The starting design was a nanobody modelled against a peptidase A2 domain-containing protein from a Vulcanimicrobiota bacterium. Every structure and binding change described here came from a prediction model, not from measurement.

Target: MKGYGWPIAPLLAALVKSTASAATLDPATMADGTYTVKVEQVIDARHLKVLLLDSGAEATLAAGRPTVNFSTVRPDDQLKLSTIKGQVVVYVDLTAH

Starting nanobody, numbered sequentially like the target: QVQLQESGGGSVQAGGSLRLSCVASGSILSIYVTDWYRQAPGKQRELVAGIDIGGIIVYGDFVKGRFTISRDNAKNTVYLQMDSLKPEDTAVYYCAAVQLDENHDFYLYWGHGTQVTVSS

Backbone model:
């Protein structure tokens, strides 16, 4: 589902909140690469729910390496991370705690 | 900015061995992860082995001790020693690397792949 605004205002309220839910992305369909995300929820040390800032989609991402551990990550942090086959192989937390 | 070149593929009989090399060149700063993936026709690409900047190694479940990944930092090279090869190991093997650049951005690079063919 993509709730992009058309040129006409009725599909998006002006300045207004969009009530459309963010699309949920299956991580297996993510292109391999680097993403900037906002953490919505730290599910556990190996799993994050995130908002992909480039697309507005949400995804639940799993750690793809023993060295990837999310226990120091907090909700609302911004991370830069790389994925291969939808799994996180490296990240940096851009938000100071 | 980084080029990955695989070599060492070829044809062998079942039970044989091959050693793959992945040489990184170009603007190399910090390579955080280097992996070998493989893809056989009609199958999904799968992780064979990976090594991170701290030397921590992972293997795909199918490897079962038959393959060994190693790294020579002086040569910017990662090796995959493949022993006890089986026909089901026939695939194109790809090197992938994640590098952190001077602006602290991660970049993912792929090699072009090298064919491994194992005859029964």
């Amino acid at each position: 589902m993509k709730g992009y605004g058309w040129p006409i205002a009725p599909l998006l309220a002006a300045l207004v909140k969009s009530t459309a839910s963010a699309a949920t992305l299956d991580p297996a369909t993510m292109a391999d690469g680097t993403y900037t995300v906002k953490v919505e929820q730290v599910i556990d040390a190996r799993h994050l729910k995130v908002l992909l800032l480039d697309s507005g989609a949400e995804a639940t991402l799993a750690a793809g390496r023993p060295t990837v551990n999310f226990s120091t990550v907090r909700p609302d942090d911004q991370l830069k991370l790389s994925t291969i086959k939808g799994q996180v192989v490296v990240y940096v937390d851009l938000t100071a705690h | 900015q980084v080029q990955l070149q695989e070599s060492g593929g070829g044809s062998v009989q079942a039970g044989g061995s091959l050693r793959l090399s992945c040489v990184a060149s170009g603007s190399i700063l910090s390579i955080y992860v280097t992996d070998w993936y493989r893809q056989a026709p009609g199958k999904q690409r799968e992780l064979v082995a990976g090594i991170d900047i701290g030397g921590i190694i992972v293997y795909g479940d199918f490897v079962k001790g038959r393959f060994t990944i190693s790294r020579d930092n002086a040569k910017n090279t990662v090796y995959l020693q493949m022993d006890s090869l089986k026909p089901e190991d026939t695939a194109v093997y790809y090197c992938a690397a994640v590098q952190l650049d001077e602006n602290h951005d991660f970049y993912l690079y792929w090699g072009h792949g090298t064919q491994v063919t194992v005859s029964s």

The nanobody lay across several target strands and their neighbouring loops. In CDR3, Phe106 nestled among target Thr34, Lys80, Leu81 and Val90 to Val92, while Asp105 formed a salt bridge with Lys80. From CDR1, Tyr32 touched target Val90 and Asp35 paired with Arg65. CDR2 rested on target Pro66 and Thr67. In the framework, Tyr37 and Trp110 covered target Ile84, and Arg45 paired with Asp32.

Each variant was compared with the template, the best design up to that point.

## Variant 1: N103D/F106Y

With N103D/F106Y, predicted binding was unchanged. Binder position 103 had no stable target contact as either Asn or Asp. Tyr106 kept the backbone hydrogen bond to target Thr34 and most of the ring's packing, although it no longer touched Lys80 or Leu81. The template was retained.

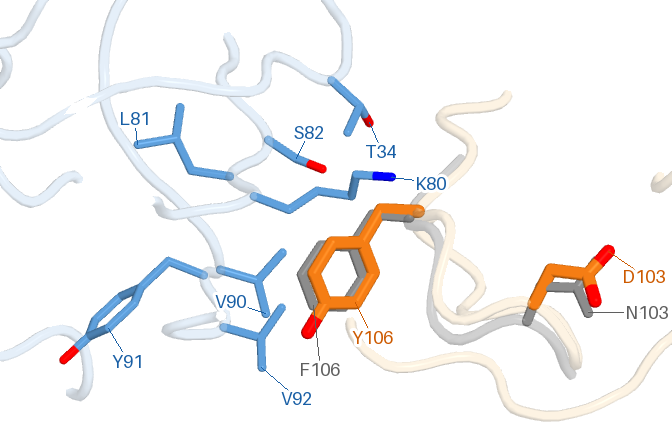
N103D/F106Y near target Thr34, Lys80 and Val90 to Val92, with old side chains in gray, new ones in orange and target residues in blue. Only one of the repeated predictions is pictured each time, with dashes for its possible hydrogen bonds; only those that persist from model to model count as bonds in the text.

## Variant 2: V58M/D105Q

V58M/D105Q also left predicted affinity about level. The longer Met58 reached target Arg65 as well as Pro66, and Gln105 replaced the salt bridge to target Lys80 with a hydrogen bond. Either both changes mattered little or they offset each other, and neither was kept.

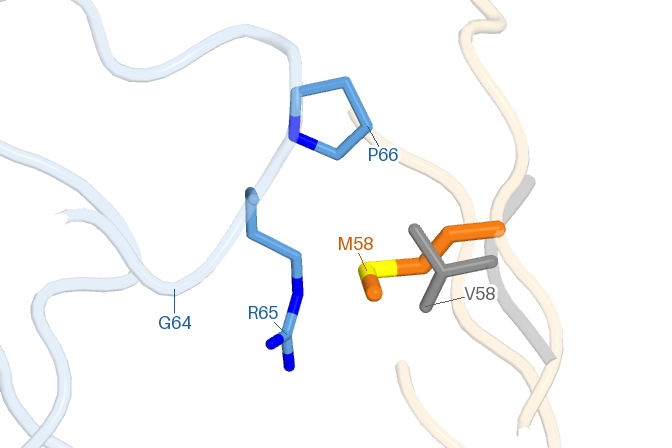
V58M beside target Gly64, Arg65 and Pro66.

## Variant 3: Y32T/V33A

Y32T/V33A was predicted to impair binding. In the template, Tyr32 lay against target Val90, while Val33 only grazed Arg65 and Val89. Shrinking both CDR1 residues may have removed useful nonpolar surface, but the variant could not be placed reliably enough to check.

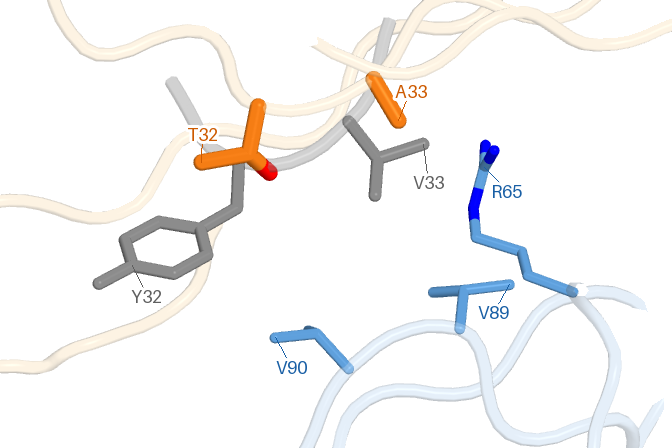
Y32T/V33A near target Arg65, Val89 and Val90.

## Variant 4: D35N/F106Y

Predicted affinity decreased sharply with D35N/F106Y, and the model found no convincing binding arrangement. Asn resembles Asp in shape but lacks the charge needed for the salt bridge to target Arg65. That loss was a plausible cause, though it could not be separated from the change at binder position 106.

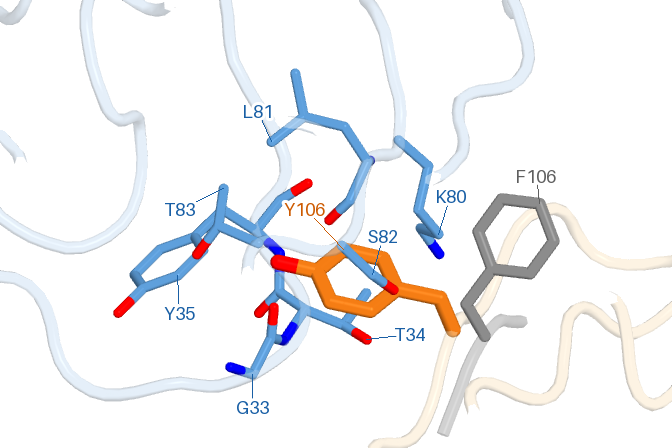
F106Y near target Thr34, Lys80 and Ser82, with the variant overlaid on the template's pose.

## Variant 5: D35S/F106Y

For D35S/F106Y, predicted binding was greatly reduced, again without a reliable pose. Ser35 was short and neutral, offering target Arg65 neither an opposite charge nor much surface to lean on. Tyr106 may have shared the responsibility.

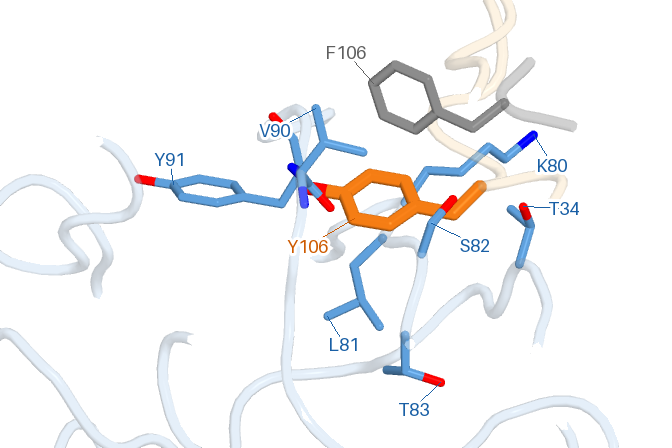
F106Y near target Thr34, Val90 and Tyr91, with the variant superimposed on the template's pose.

## Variant 6: D35K/I56P

D35K/I56P was predicted to impair binding severely. Lys35 would bring a positive charge up to target Arg65, while Pro56 would replace the Ile touching target Thr67 and constrain the CDR2 backbone. With the pose uncertain, both explanations remained conjecture.

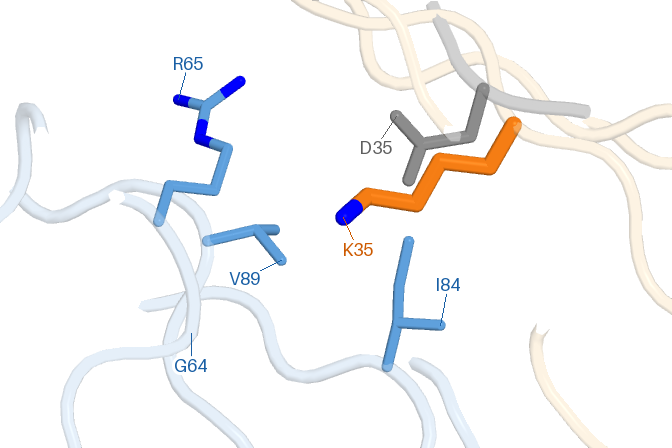
D35K near target Arg65, Ile84 and Val89.

## Variant 7: V58D/V98I

With V58D/V98I, predicted affinity increased greatly. Val58 had touched only target Pro66. Asp58 lay along Arg65, Pro66 and Thr67, forming a salt bridge with the arginine and hydrogen bonds to both the backbone and side chain of the threonine. A carboxylate suits such a loop because it can balance a charge and accept several hydrogen bonds at once.

Meanwhile, binder position 98 traded target Ser82 for Val89 and Val90, a natural hydrophobic match for Ile, and framework Leu47 came into contact with Arg65. Either mutation, or both, could have driven the gain. This variant became the template.

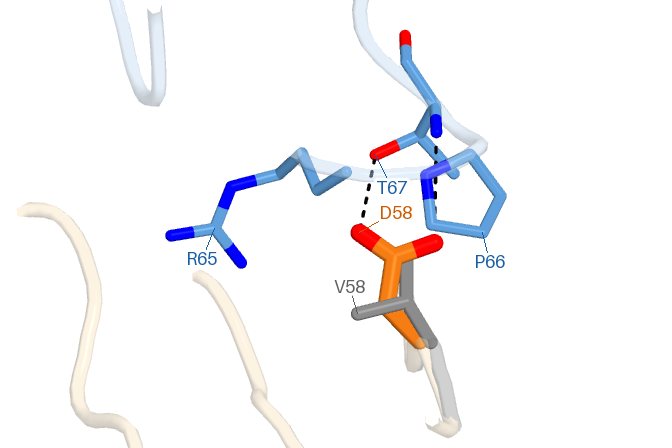
V58D against target Arg65, Pro66 and Thr67, with the earlier binder overlaid on the new pose.

## Variant 8: F106Y

F106Y alone reduced predicted binding. Tyr106 kept the backbone bond to target Thr34 and added a hydrogen bond to the backbone of Tyr91, but lost contact with Val92. The new bond may not have repaid the cost of fitting a polar hydroxyl into a largely nonpolar site. Phe106 stayed.

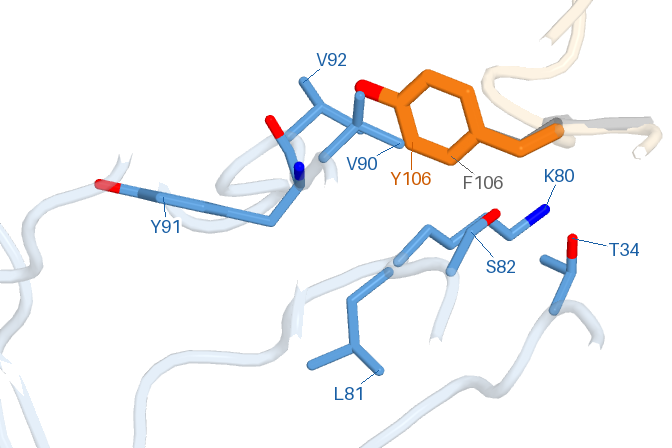
F106Y among target Thr34, Lys80, Leu81 and Val90 to Val92.

## Variant 9: V33L/D58S

Predicted affinity decreased with V33L/D58S. Leu33 made fuller contact with the target than Val33 had, at Arg65 and Val89. Ser58, however, only brushed the target loop, losing the salt bridge and both hydrogen bonds, and binder Leu47 parted from Arg65. These losses suggested that Asp58 mattered, although it was not changed alone.

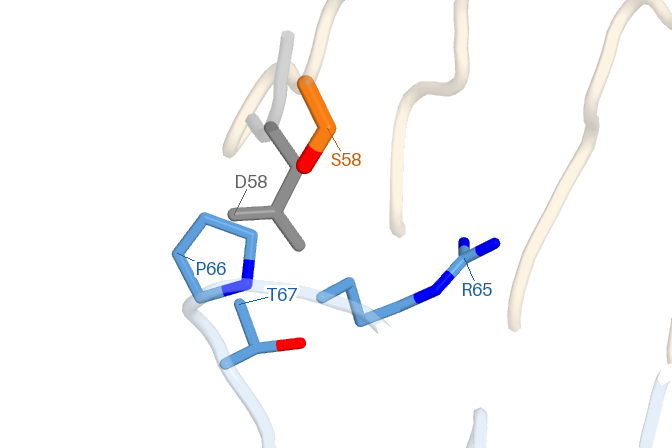
D58S beside target Arg65, Pro66 and Thr67.

## Variant 10: Y32V

Y32V was predicted to impair binding. The ring of Tyr32 had rested on target Val90, whereas Val32 made no consistent contact. As with the earlier Thr, a short branched side chain probably lacked the reach, and being hydrophobic was not enough.

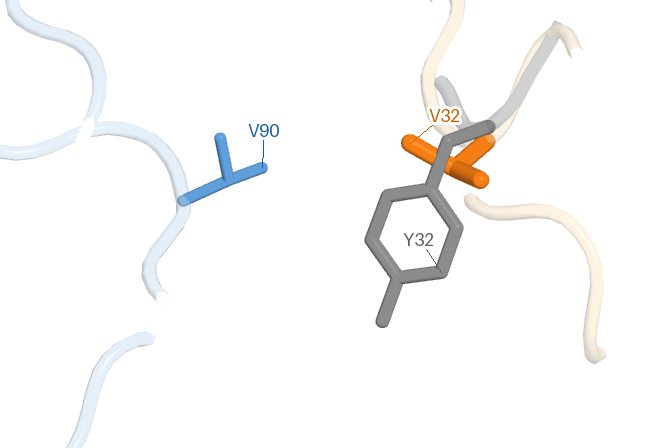
Y32V opposite target Val90.

## Variant 11: H104Y

Predicted binding was essentially unchanged by H104Y. His and Tyr both lay against target Val92 and Leu94, so the larger ring found no new partner. The template kept His104.

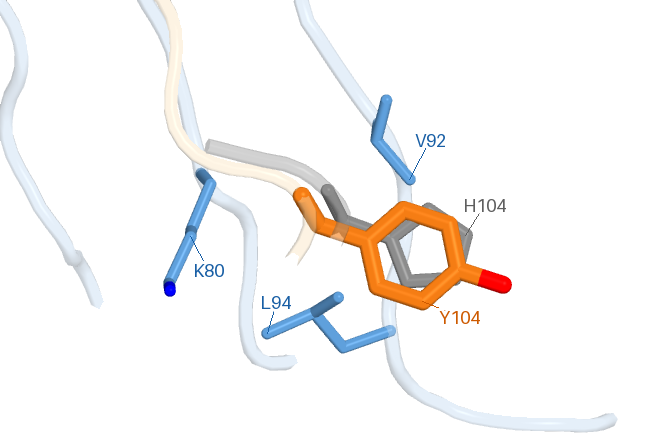
H104Y near target Lys80, Val92 and Leu94.

## Variant 12: D105N/L108I

D105N/L108I improved predicted binding. Asn105 held target Lys80 through a hydrogen bond in place of the salt bridge. As Gln had hinted, this position seemed to tolerate a neutral polar group. Binder position 108 shifted from target Asp32 and Ile84 to Gly33 and Ser82, small residues that may have accommodated the branching of Ile well. The contacts did not reveal which mutation helped, and both entered the template.

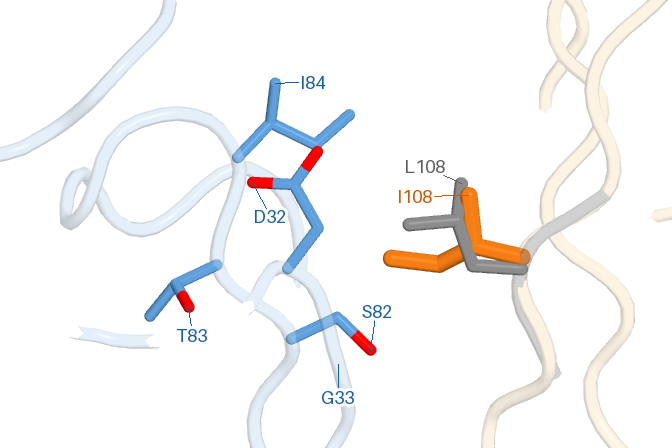
L108I near target Asp32, Gly33, Ser82 and Ile84.

## Variant 13: F106Y

On this template, F106Y caused a large decrease in predicted affinity. The ring lost target Lys80 and Val92, picked up Ser82 and formed no hydrogen bond to Tyr91. Nearby, binder Leu100 lost its contact with Val92, and Asn103 lost a backbone hydrogen bond to Lys80. The hydroxyl appeared to unsettle the surrounding CDR3 loop, at a cost that depended on the rest of the design.

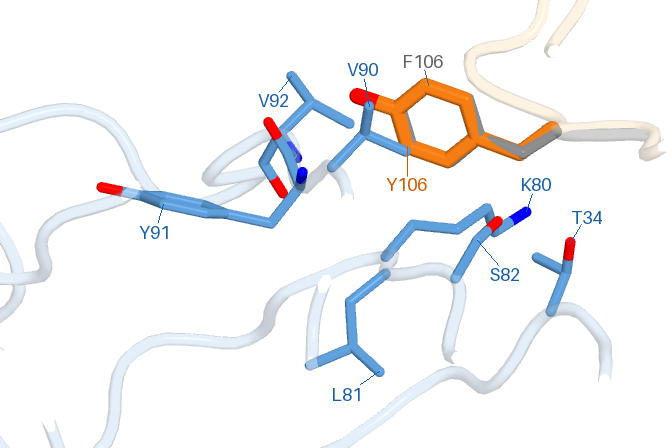
F106Y among target Thr34, Lys80, Ser82 and Val90 to Val92.

## Variant 14: D35L

With D35L, predicted affinity increased. Leu35 gave up the salt bridge and instead packed against target Arg65 and Val89, while binder Leu100 lost contact with Val92. Arginine has a hydrocarbon stretch beneath its charged tip, which Leu can cover. With Asp58 now supplying a counter-charge, a second acid was probably dispensable. The earlier Asn, Ser and Lys variants had lacked Asp58, and none offered Leu's compact nonpolar surface. Leu35 was carried forward.

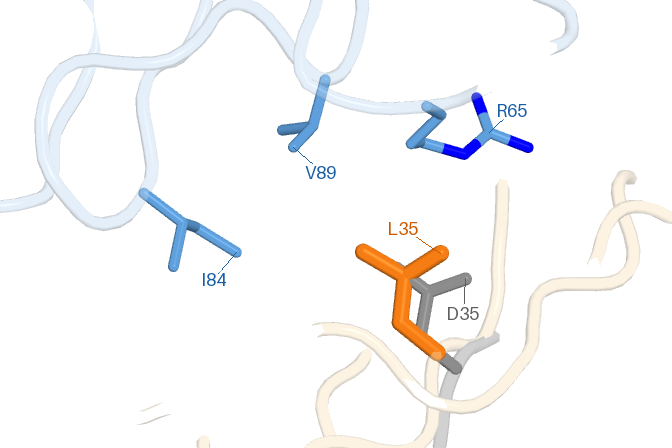
D35L near target Arg65, Ile84 and Val89.

## Variant 15: L35V/D58F

Predicted binding was greatly reduced by L35V/D58F, and no dependable pose emerged. Val35 had less reach toward target Arg65 and Val89, and the bulky Phe58 could reproduce none of Asp's polar bonds to the loop. Altering both of these Arg65 partners together probably undermined that part of the interface.

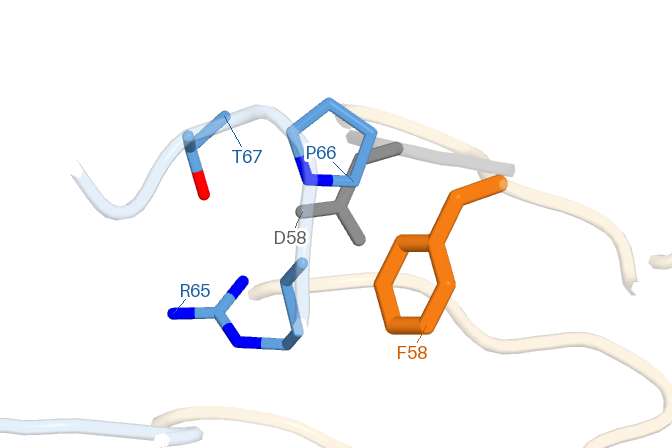
D58F beside target Arg65, Pro66 and Thr67.

## Variant 16: I57N/F106Y

I57N/F106Y lowered predicted affinity. Binder position 57 only skimmed target Thr67 before and after. Tyr106 gained contact with Leu81 and hydrogen-bonded to the Tyr91 backbone, so the contacts alone did not explain the decline. It was nevertheless consistent with both tests of F106Y on its own.

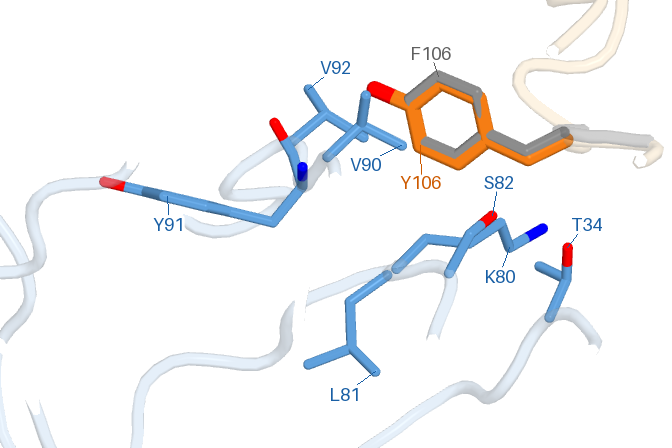
F106Y among target Thr34, Lys80, Leu81, Val90 and Tyr91.

## What the target wants from a binder

The best design was variant 14, carrying D35L/V58D/V98I/D105N/L108I. Its modelled interface was confident, and its predicted binding was far better than that of the starting nanobody.

Final nanobody: QVQLQESGGGSVQAGGSLRLSCVASGSILSIYVTLWYRQAPGKQRELVAGIDIGGIIDYGDFVKGRFTISRDNAKNTVYLQMDSLKPEDTAVYYCAAIQLDENHNFYIYWGHGTQVTVSS

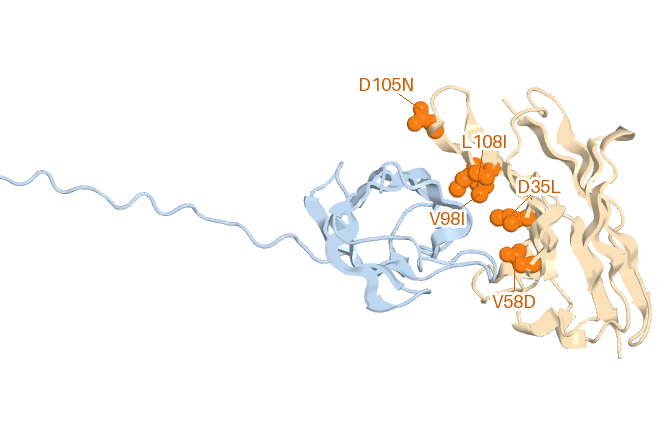
The final complex, with the target in pale blue, the binder in pale orange and the mutated side chains as orange spheres.

At the target loop from Arg65 to Thr67, the predictions favored Asp at binder position 58 for charge pairing and hydrogen bonds. With that in place, they favored Leu35 against target Arg65 and Val89.

Along the strands, they favored nonpolar side chains of sufficient reach: binder Tyr32 on target Val90, Ile98 on Val89 and Val90, and Phe106 among Thr34, Lys80, Val90 and Tyr91. Binder Asn105 at Lys80 and Ile108 at Gly33 and Ser82 were favored as a pair. The framework contacts from Tyr37 and Trp110 to target Ile84, and from Arg45 to Asp32 and Lys85, were present in both the starting and final designs, but were never tested by mutation.

The predictions argued against a short side chain at binder position 32 and against Tyr at 106, even when it added a hydrogen bond. They also disfavored every variant that left target Arg65 without an acidic partner, although each of those carried a second mutation.